# Reworking an antibody Fv against a cupin 2 barrel protein, round by round

The target is a cupin 2 conserved barrel domain protein from Betaproteobacteria.

Target sequence: MTLLKFFLIAFVLVLPQHGHADDSRKHYYTDIPGIEANVLIKTTTSWNGAKLPSYGEGQPEITIIRYRFAPGASIPMHMHPVINAGVLLQGELHIFTKTGEKISLKAGEPLVELFKEWHYGSNPGVEPVDLIVVYAGTVGTPLTIREK

Starting antibody, heavy and light chains, each numbered sequentially: VH: EVQLQESGPSLVKPSQTLSLTCSVTGDSVAENVWSWIRKFPGNKLEYMGYIRPDGDTYYHPSLKSRISITRDTSKNQHYLQLSSVTTEDTATYYCANLANGYWGEGTLVTVSA VL: DIVLTQSPATLSVTPGDSVSLSCRASQSVDSKLHWYQQKSHESPRLLIKYVDKLHSGIPSRFSGSGSGTDFTLSINSVETEDFGMYFCQQTSSDPLTFGGGTKLEIK

Folding the sequences together gives this model.
């Protein structure tokens, strides 16, 4: 294993491109002793692969909500007209699109939620779901639109 | 490998109930969304409805008074019932998992006196 | 209901030609537009999800583009196995709807 990596990389390393690889580390402060950073997600798409929109115009309005869902609780069919992302702190959360695309989140996992796409969620487990969601909205735009 | 297979009568008389079975292998009926779609003569596709993992259903509004989609998770099957059929219900009927692009082979159902 | 209008209704080509098939929506479907192929006596085959996301196992000669109301399926260098019906589908609004189809046939 080590031999293969050595053989592939050895002659590229001799070239003078070698201090600049760390510019990304300065963005995360991982060049500073005592600081750790772990990128949980970096994406241009929601979790199902649909492309996120451009950032809108108007006065930004950020809302951060901490949700708790009892075991067996369900969120009805809804959609978000704003970009939103979150991290699951506890439990297991299942999210489905209308066509049945599914994500199952476990504690510690990030979510880039669907934009203007109908979906519903449930807590299928025996623990409460504890979830933080950040909504990057615009003043006057609702965070959630429920299907009736 | 996921496979879907429709089964049921190929001929149904007007006013009767059309009943079809979708048998699924390689995936769980209990854990996914399962849809019914029909293709009319002339190649028009119509989405009919679905059943969710929690058992909730959606039905096309034009069919809502006479459609039922159900499942038996122990048999890994889901079902379509369409009551009070007319000759306009003559179509090829497909079961599908739209999320993953799995479709059954389809079954032609003719509604005729 | 969202109406998807596909054009042309029929497209006659020689293998090796490159073609584009149009799908127009009666209102915005954002990026929730998908493409299917259906050959004679076969079930529909998913080609592309969300405008441009090629489904697993689909040849790279298929591609999609567009947004909002206007969408295109492109086939670069048509092969003999590509002849058949092509449908667009939207999942933006209930009821889910399909286009009327484009028949791709040999010239």
């Amino acid at each position: 294993m080590t031999l293969l990596k050595f053989f592939l990389i050895a002659f590229v390393l001799v070239l003078p491109q070698h201090g600049h690889a760390d510019d990304s580390r300065k963005h995360y402060y991982t060049d500073i002793p005592g600081i750790e950073a772990n990128v949980l997600i970096k994406t241009t798409t929601s979790w199902n692969g649909a492309k996120l929109p451009s950032y809108g115009e108007g006065q930004p309005e950020i809302t951060i909500i901490r949700y708790r869902f009892a075991p067996g609780a369900s969120i009805p069919m809804h959609m978000h007209p704003v970009i939103n992302a979150g991290v699951l702190l506890q439990g297991e959360l299942h999210i489905f699109t209308k066509t049945g695309e599914k994500i199952s989140l476990k504690a510690g996992e990030p979510l880039v939620e669907l934009f203007k796409e109908w979906h519903y969620g449930s807590n299928p487990g025996v623990e409460p779901v504890d979830l933080i969601v950040v909504y990057a909205g615009t003043v006057g735009t609702p965070l959630t639109i429920r299907e009736k | 490998e996921v496979q879907l297979q429709e089964s049921g009568p190929s001929l149904v008389k007007p006013s009767q109930t059309l009943s079809l079975t979708c048998s699924v292998t390689g995936d769980s009926v209990a854990e996914n969304v399962w849809s019914w779609i029909r293709k009319f003569p002339g190649n028009k596709l119509e989405y009919m409805g679905y059943i969710r993992p929690d058992g909730d259903t959606y039905y096309h509004p034009s069919l809502k008074s006479r459609i039922s989609i159900t499942r038996d998770t122990s048999k890994n099957q889901h079902y379509l019932q369409l009551s009070s059929v007319t000759t306009e219900d003559t179509a090829t009927y497909y079961c599908a998992n739209l999320a993953n692009g799995y479709w059954g082979e389809g079954t032609l159902v003719t509604v005729s006196a | 209901d969202i109406v998807l209008t596909q054009s042309p209704a029929t497209l006659s080509v020689t293998p090796g030609d490159s073609v584009s098939l149009s799908c127009r929506a009666s209102q915005s479907v954002d990026s929730k537009l998908h493409w299917y192929q259906q050959k004679s006596h076969e079930s529909p085959r998913l080609l592309i999800k969300y405008v441009d996301k090629l489904h697993s196992g689909i040849p790279s000669r298929f591609s999609g583009s567009g947004s909002g109301t206007d969408f295109t399926l492109s086939i670069n260098s048509v092969e003999t196995e590509d002849f058949g019906m092509y449908f667009c589908q939207q999942t933006s609004s209930d009821p889910l709807t399909f286009g009327g189809g484009t028949k791709l046939e040999i010239k």

Every structure and every binding effect described here is computed from predicted models; none has been measured.

## Round 1: heavy Arg52→Met / light Tyr50→Glu

With the starting design as the baseline, this pair is predicted to lower affinity for the target. Heavy Arg52, in CDR-H2, packs against target Tyr120. Light Tyr50, in CDR-L2, hydrogen-bonds to target Asn48, Glu101 and Glu117 and also packs on Ala50. The model can't place either replacement reliably. A likely contributor is Glu50, which brings negative charge to a spot already holding two target acids, though the pair doesn't separate the two changes. The baseline stays put.

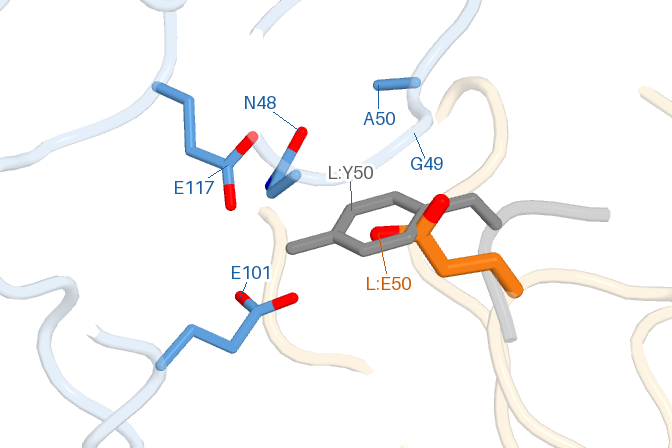
Light Tyr50→Glu, with the old side chain in gray, the new one in orange and target Asn48, Gly49, Ala50, Glu101 and Glu117 in blue. Throughout, dashed lines are the polar contacts of just the one model drawn; the text follows the consensus of the predictions, so the two can differ.

## Round 2: heavy Arg52→Tyr / light Lys32→Glu / light Asp94→Thr

When these three changes go into the baseline, predicted binding is weakened by a large margin. Light Lys32, in CDR-L1, hydrogen-bonds to the backbone of target Lys116 and packs on Glu117. Light Asp94, in CDR-L3, forms a salt bridge with target Lys98, though it also sits near the like-charged Glu147. None of the new side chains gets a trustworthy position. Charge probably matters: Glu32 would face target Glu117, and Thr94 can't pair with Lys98. How much each change costs is unknown, and the baseline is kept.

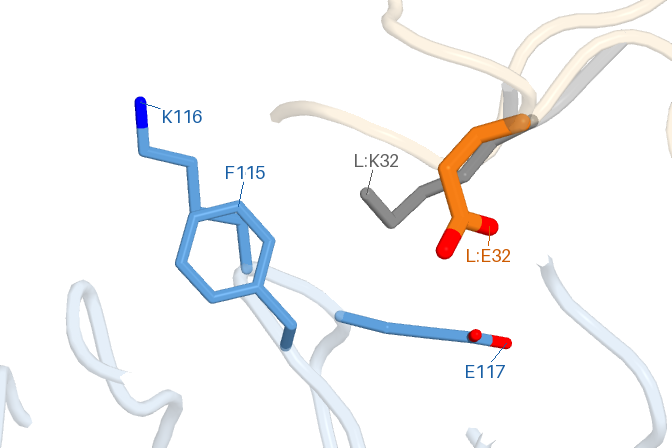
Light Lys32→Glu beside target Phe115, Lys116 and Glu117.

## Round 3: light Tyr50→His / light Asp94→Glu

Taken together, these changes may well bind the target as tightly as the baseline, according to the prediction. His50 hydrogen-bonds to the backbone of target Asn48 and packs on Asn48, Gly49 and Ala50, but gives up Tyr50's contacts with Glu101 and Glu117. Glu94 keeps the salt bridge to Lys98, along with the unfavorable closeness to Glu147. The unchanged charge at 94 probably helps hold things level. With no gain, neither change is carried forward.

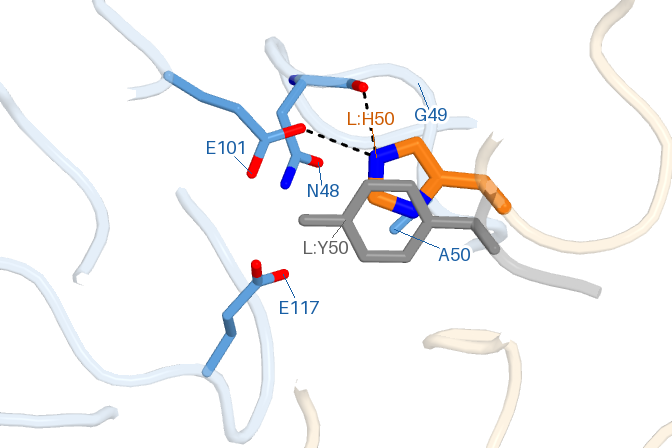
Light Tyr50→His with target Asn48, Gly49, Ala50, Glu101 and Glu117.

## Round 4: heavy Tyr50→Thr / heavy Leu98→Phe

It is binding to the target that is assessed here, and the variant is predicted to bind about as strongly as the baseline. Heavy Tyr50, in CDR-H2, only grazes target Met77 and Lys98; Thr50 grazes Lys98 alone. In CDR-H3, Phe98 packs on target Thr99 just as Leu98 did. Elsewhere, heavy Arg52 gains packing on Met77 and a salt bridge with Glu147, and heavy Pro53 gains packing on Tyr120. Those gains may offset the smaller residue at 50. The baseline doesn't move.

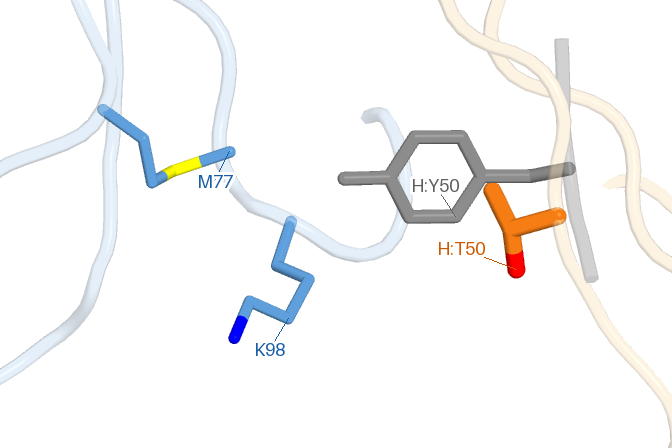
Heavy Tyr50→Thr near target Met77 and Lys98.

## Round 5: heavy Ala99→Tyr / light Ser31→Thr

With the baseline unchanged, this pair is predicted to lower affinity for the target. Heavy Ala99, in CDR-H3, shares a backbone-to-backbone hydrogen bond with target Thr99 and packs on Gly100 and Glu101. Light Ser31, in CDR-L1, just brushes Ala50 and Lys51. Neither new residue is placed with confidence. Tyrosine's bulk at such a close contact is a plausible problem, but Thr31 was changed too. Neither is kept.

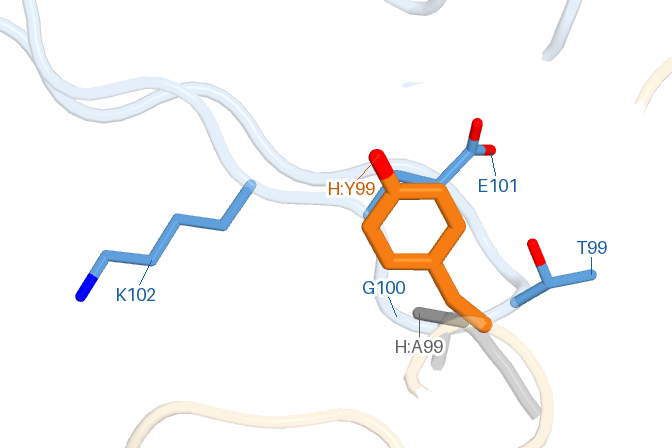
Heavy Ala99→Tyr with target Thr99, Gly100, Glu101 and Lys102.

## Round 6: light Asp94→Tyr

When this single change is introduced into the baseline, predicted binding is left essentially unchanged. Tyr94 loses the salt bridge with target Lys98 but still packs on it, and the like-charge closeness to Glu147 disappears. Light Tyr50 also stops packing on Glu117. One reading is that losing an attraction and a repulsion together roughly cancels out. The baseline keeps Asp94.

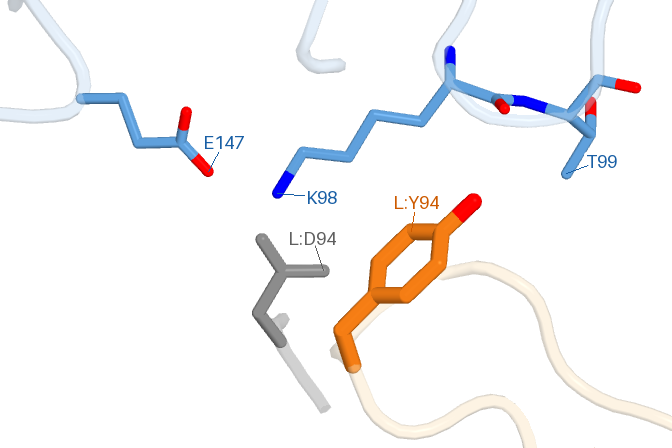
Light Asp94→Tyr with target Lys98, Thr99 and Glu147.

## Round 7: light Asp30→Glu / light Lys32→Tyr / light Ser92→Asp

Taken together, these changes may well bind the target less tightly than the baseline, on the model's estimate. Before the change, Lys32 provides the main contacts, to the Lys116 backbone and Glu117. Light Asp30, also in CDR-L1, skims target Lys116, and light Ser92, in CDR-L3, skims Trp118. The new side chains have no dependable positions, so the contacts can't say which one hurts. All three are dropped.

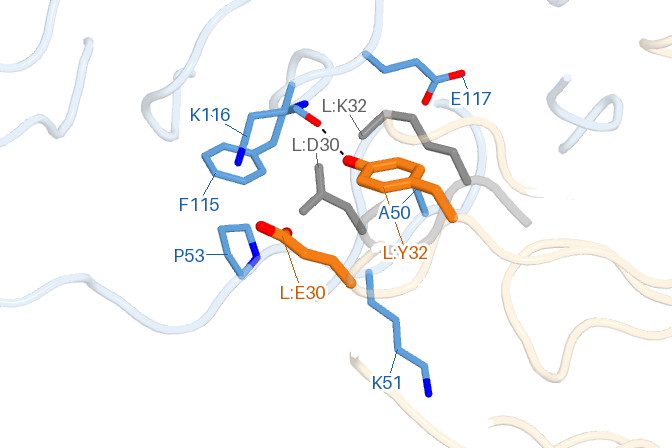
Light Lys32→Tyr and Asp30→Glu around target Ala50, Lys51, Pro53, Phe115, Lys116 and Glu117.

## Round 8: heavy Val33→Thr

It is binding to the target that is assessed for this lone change, and the variant is predicted to bind more strongly than the baseline. Val33, in CDR-H1, packs on target Thr99 and Gly100, while Thr33 packs on Thr99 only. The contact list therefore doesn't explain the gain. Threonine is about valine's size but polar, which may suit the polar Thr99 better. Thr33 joins the baseline.

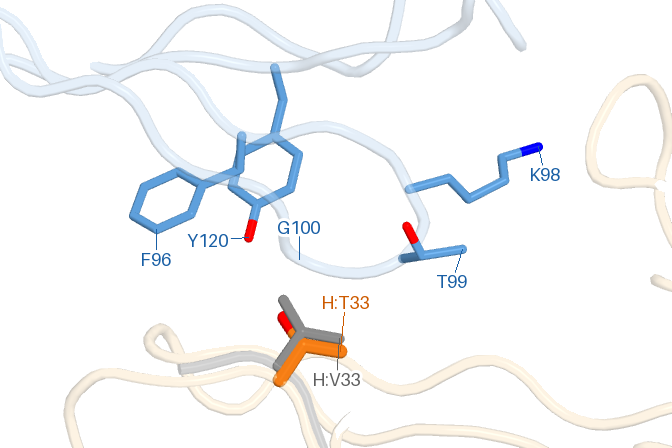
Heavy Val33→Thr with target Phe96, Lys98, Thr99, Gly100 and Tyr120.

## Round 9: light Lys53→His / light Asp94→Gln

With Thr33 now in the baseline, this pair is predicted to lower affinity for the target greatly. Light Lys53, in CDR-L2, packs on target Gly49, and Asp94 both packs on and salt-bridges Lys98. Neither replacement settles into a reliable position. Gln94 has neither aspartate's charge nor tyrosine's aromatic ring, which may be part of the trouble; the share owed to His53 can't be separated. The baseline holds.

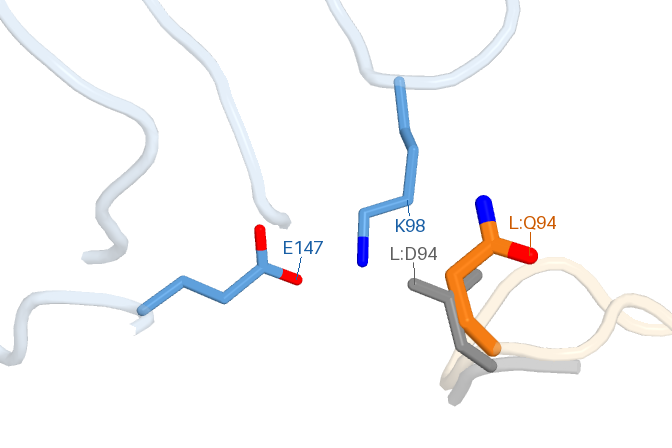
Light Asp94→Gln, with the variant laid onto the earlier design's pose, near target Lys98 and Glu147.

## Round 10: heavy Pro53→Ile / heavy Asp56→Val / heavy Thr57→Ala

When these three CDR-H2 changes enter the baseline, predicted binding is weakened. Pro53 packs on target Phe96, and Ile53 packs on both Phe96 and Tyr120, so contact there actually grows. Positions 56 and 57 have no steady target contact before or after. The one recorded loss is elsewhere: light Asp94 no longer packs on Lys98. That hardly accounts for the result, which stays unexplained. None of the three is kept.

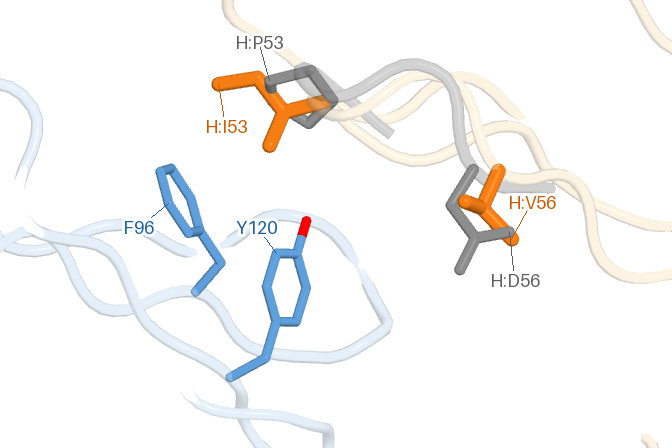
Heavy Pro53→Ile and Asp56→Val with target Phe96 and Tyr120.

## Round 11: heavy Leu98→Val / light Asp30→Gly / light Leu96→Phe

Taken together, these changes may well bind the target much less tightly than the baseline, by prediction. All three original residues touch the target only lightly: heavy Leu98 and light Leu96 (CDR-L3) at Thr99, and light Asp30 at Lys116. The replacements can't be positioned with confidence. Gly30 removes a negative charge near a target lysine, a possible cost, but nothing isolates it. The baseline is unchanged.

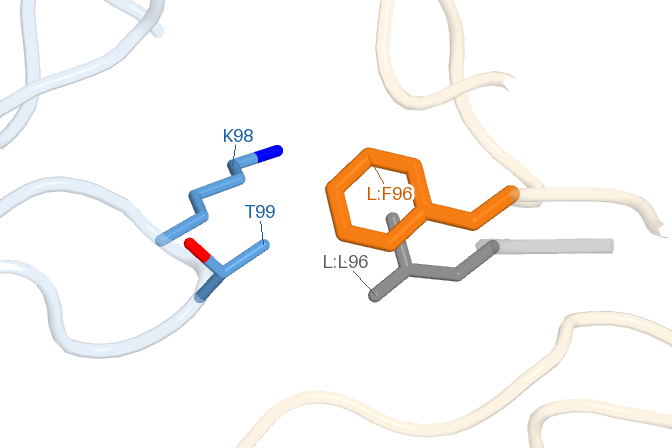
Light Leu96→Phe with target Lys98 and Thr99.

## Round 12: light Asp30→Glu / light Lys32→His

It is binding to the target that is assessed for this CDR-L1 pair, and the variant is predicted to bind more strongly than the baseline. Glu30 turns a glancing touch into a salt bridge with target Lys116, plus packing on Phe115 and Lys116. His32 retains Lys32's hydrogen bonds to the backbone of Phe115 and Lys116 and its packing on Glu117. Light Ser31 now hydrogen-bonds to the Lys51 backbone and packs there. The new opposite-charge pairing is a likely help, though the two changes came together. Both join the baseline.

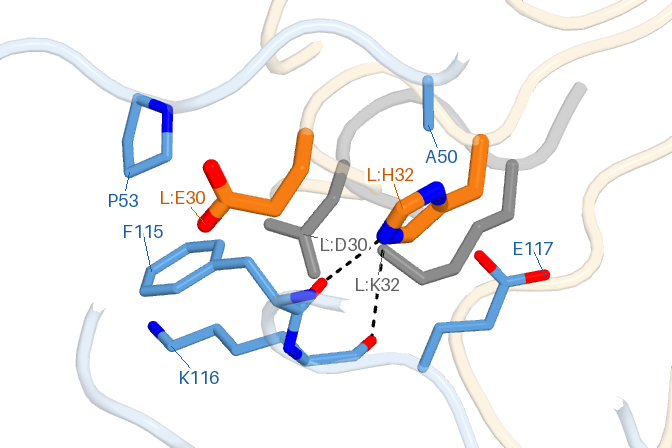
Light Lys32→His and Asp30→Glu with target Ala50, Pro53, Phe115, Lys116 and Glu117.

## Round 13: light Asp94→Tyr

With Thr33, Glu30 and His32 in the baseline, this change is predicted to lower affinity for the target by a wide margin, although it was neutral in round 6. Tyr94 trades the Lys98 salt bridge for a hydrogen bond to that residue's backbone, and still packs on it. His32 gains a hydrogen bond to Glu117 but loses the one to the Phe115 backbone. Heavy Leu98 stops packing on Thr99, and Glu30 on Lys116. These losses around it may explain why the same change now costs more. Asp94 stays.

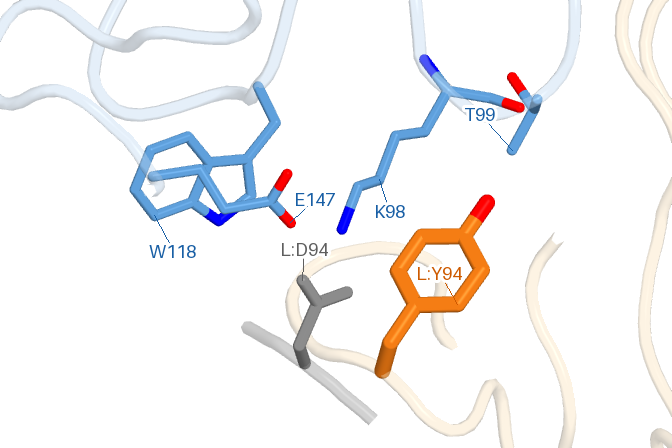
Light Asp94→Tyr with target Lys98, Thr99, Trp118 and Glu147.

## Round 14: heavy Tyr50→Trp / heavy Arg52→Leu / light Asp94→Tyr

When this trio is introduced into the baseline, predicted binding is weakened. Heavy Tyr50 packs on target Lys98; Trp50 hydrogen-bonds to its backbone instead. Leu52 leaves Tyr120 and packs on Lys98, while Tyr94 packs on Lys98 and Thr99. Heavy Pro53 gains Phe96, and heavy Asp54 gains Tyr120, partly through its own backbone. Against that, heavy Thr33 and Leu98 lose Thr99, and light Glu30 loses Phe115. Those losses may outweigh the gains. The baseline stands.

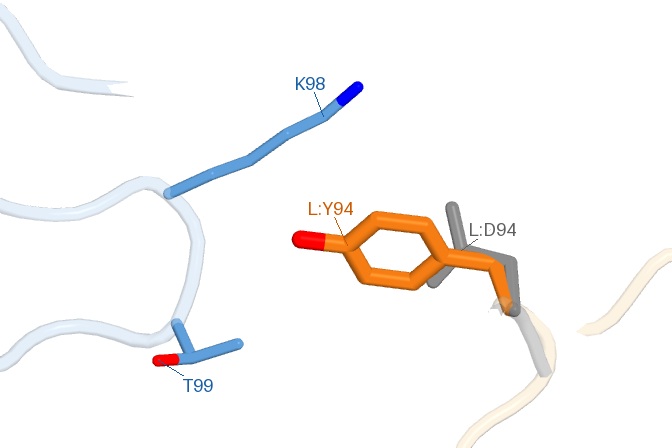
Light Asp94→Tyr, with the old binder laid onto the new pose, near target Lys98 and Thr99.

## Round 15: heavy Ala99→Gln / light Lys49→His

Taken together, these changes may well bind the target far less tightly than the baseline, as modelled. Ala99 packs on target Gly100 and Glu101, and light Lys49, a framework residue, forms a salt bridge with Glu101. Neither new side chain is placed reliably. Gln99 is larger, and His49 is a weaker positive charge than lysine, so either could plausibly hurt. Both are discarded.

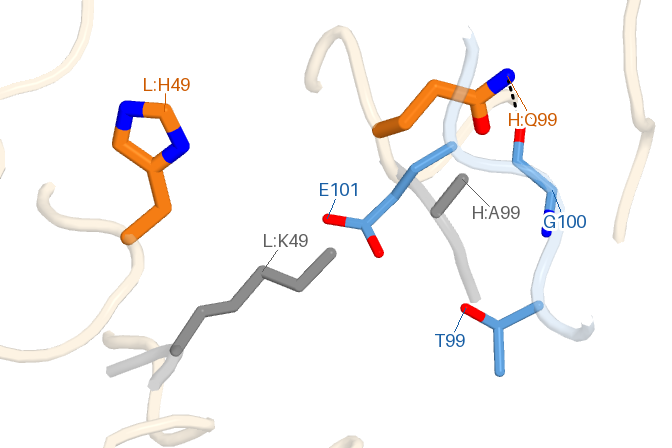
Heavy Ala99→Gln and light Lys49→His with target Thr99, Gly100 and Glu101.

## Round 16: light Asp52→Tyr / light Asp94→Tyr / light Pro95→Val

It is binding to the target that is assessed for this trio, and the variant is predicted to bind more strongly than the baseline. In CDR-L2, Tyr52 replaces Asp52's salt bridge to target Lys51 with packing on it and a hydrogen bond to the Gly49 backbone. Tyr94 packs on Lys98, Trp118 and Glu147, and its own backbone hydrogen-bonds to Lys98. Position 95 has no steady contact either way. Heavy Tyr58 also gains packing on Lys98. The broad tyrosine surfaces probably help, but Tyr94 alone did badly in round 13, so its partners seem to matter. All three join the baseline.

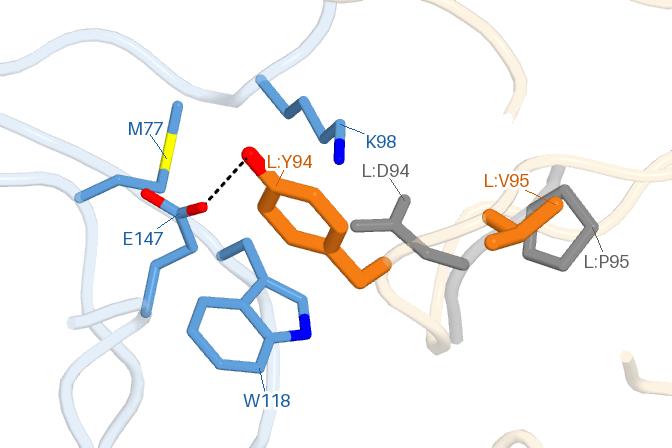
Light Asp94→Tyr and Pro95→Val with target Met77, Lys98, Trp118 and Glu147.

## Round 17: heavy Tyr58→Leu / light Ser31→Gly / light Tyr94→Gly

With the round 16 design as the baseline, this trio is predicted to lower affinity for the target severely. Leu58 still packs on target Lys98. Gly31 loses the hydrogen bond to the Lys51 backbone, and Gly94 merely skims the three residues Tyr94 packed against. Glycine has no side chain to replace those contacts, a likely reason for much of the drop. None of the three is kept.

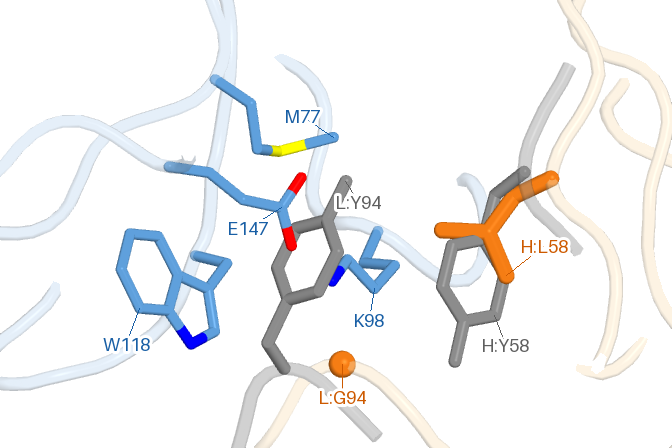
Light Tyr94→Gly and heavy Tyr58→Leu with target Met77, Lys98, Trp118 and Glu147.

## The design that comes out on top

The round 16 design is the best overall, with predicted binding far stronger than the start. It carries heavy Val33→Thr and light Asp30→Glu, Lys32→His, Asp52→Tyr, Asp94→Tyr and Pro95→Val.

Final antibody, heavy and light chains: VH: EVQLQESGPSLVKPSQTLSLTCSVTGDSVAENTWSWIRKFPGNKLEYMGYIRPDGDTYYHPSLKSRISITRDTSKNQHYLQLSSVTTEDTATYYCANLANGYWGEGTLVTVSA VL: DIVLTQSPATLSVTPGDSVSLSCRASQSVESHLHWYQQKSHESPRLLIKYVYKLHSGIPSRFSGSGSGTDFTLSINSVETEDFGMYFCQQTSSYVLTFGGGTKLEIK

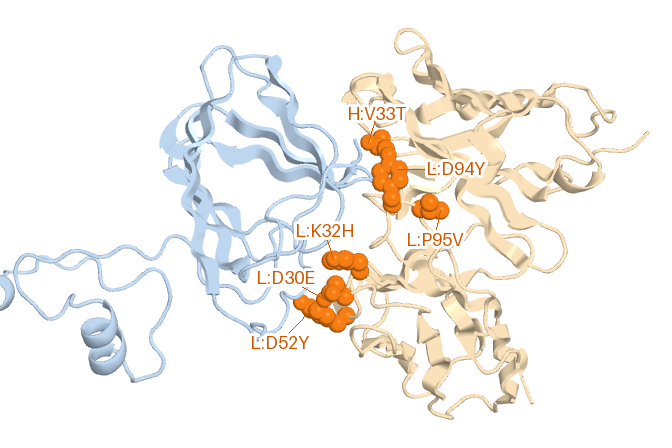
The whole final complex, with the target in pale blue, the binder in pale orange and the side chains that differ from the start as orange spheres.

## What this target wants from a binder

On the heavy chain, the predictions favor a small polar threonine at 33, facing target Thr99; this is the only gain here that rests on a single change. They also favor keeping Ala99 small beside Gly100 and Glu101, and keeping Arg52 by Tyr120, since every replacement tried at either position came in a losing combination. Position 98 looks more tolerant, with Phe holding level in company.

On the light chain, they favor charge matched to the target: Glu30 toward Lys116 and Lys49 toward Glu101. Position 32 does well with a side chain that hydrogen-bonds to the backbone by Lys116, as Lys and His do. Tyr50 suits the patch around Asn48, Glu101 and Glu117, where His was tolerated but Glu came with a loss. Tyr52 adds contact at Gly49 and Lys51.

Light 94 depends most on its surroundings. Asp or Glu can pair with Lys98, while Tyr ranges from harmful to part of the best design, depending on its neighbors. Thr, Gln and Gly there all appeared in large losses. The things to avoid, then, are acids facing Glu101 or Glu117, bulk at heavy 99, and small or uncharged non-aromatic residues at light 94. Most of these lessons come from combined changes, so they are best treated as leads to test one at a time.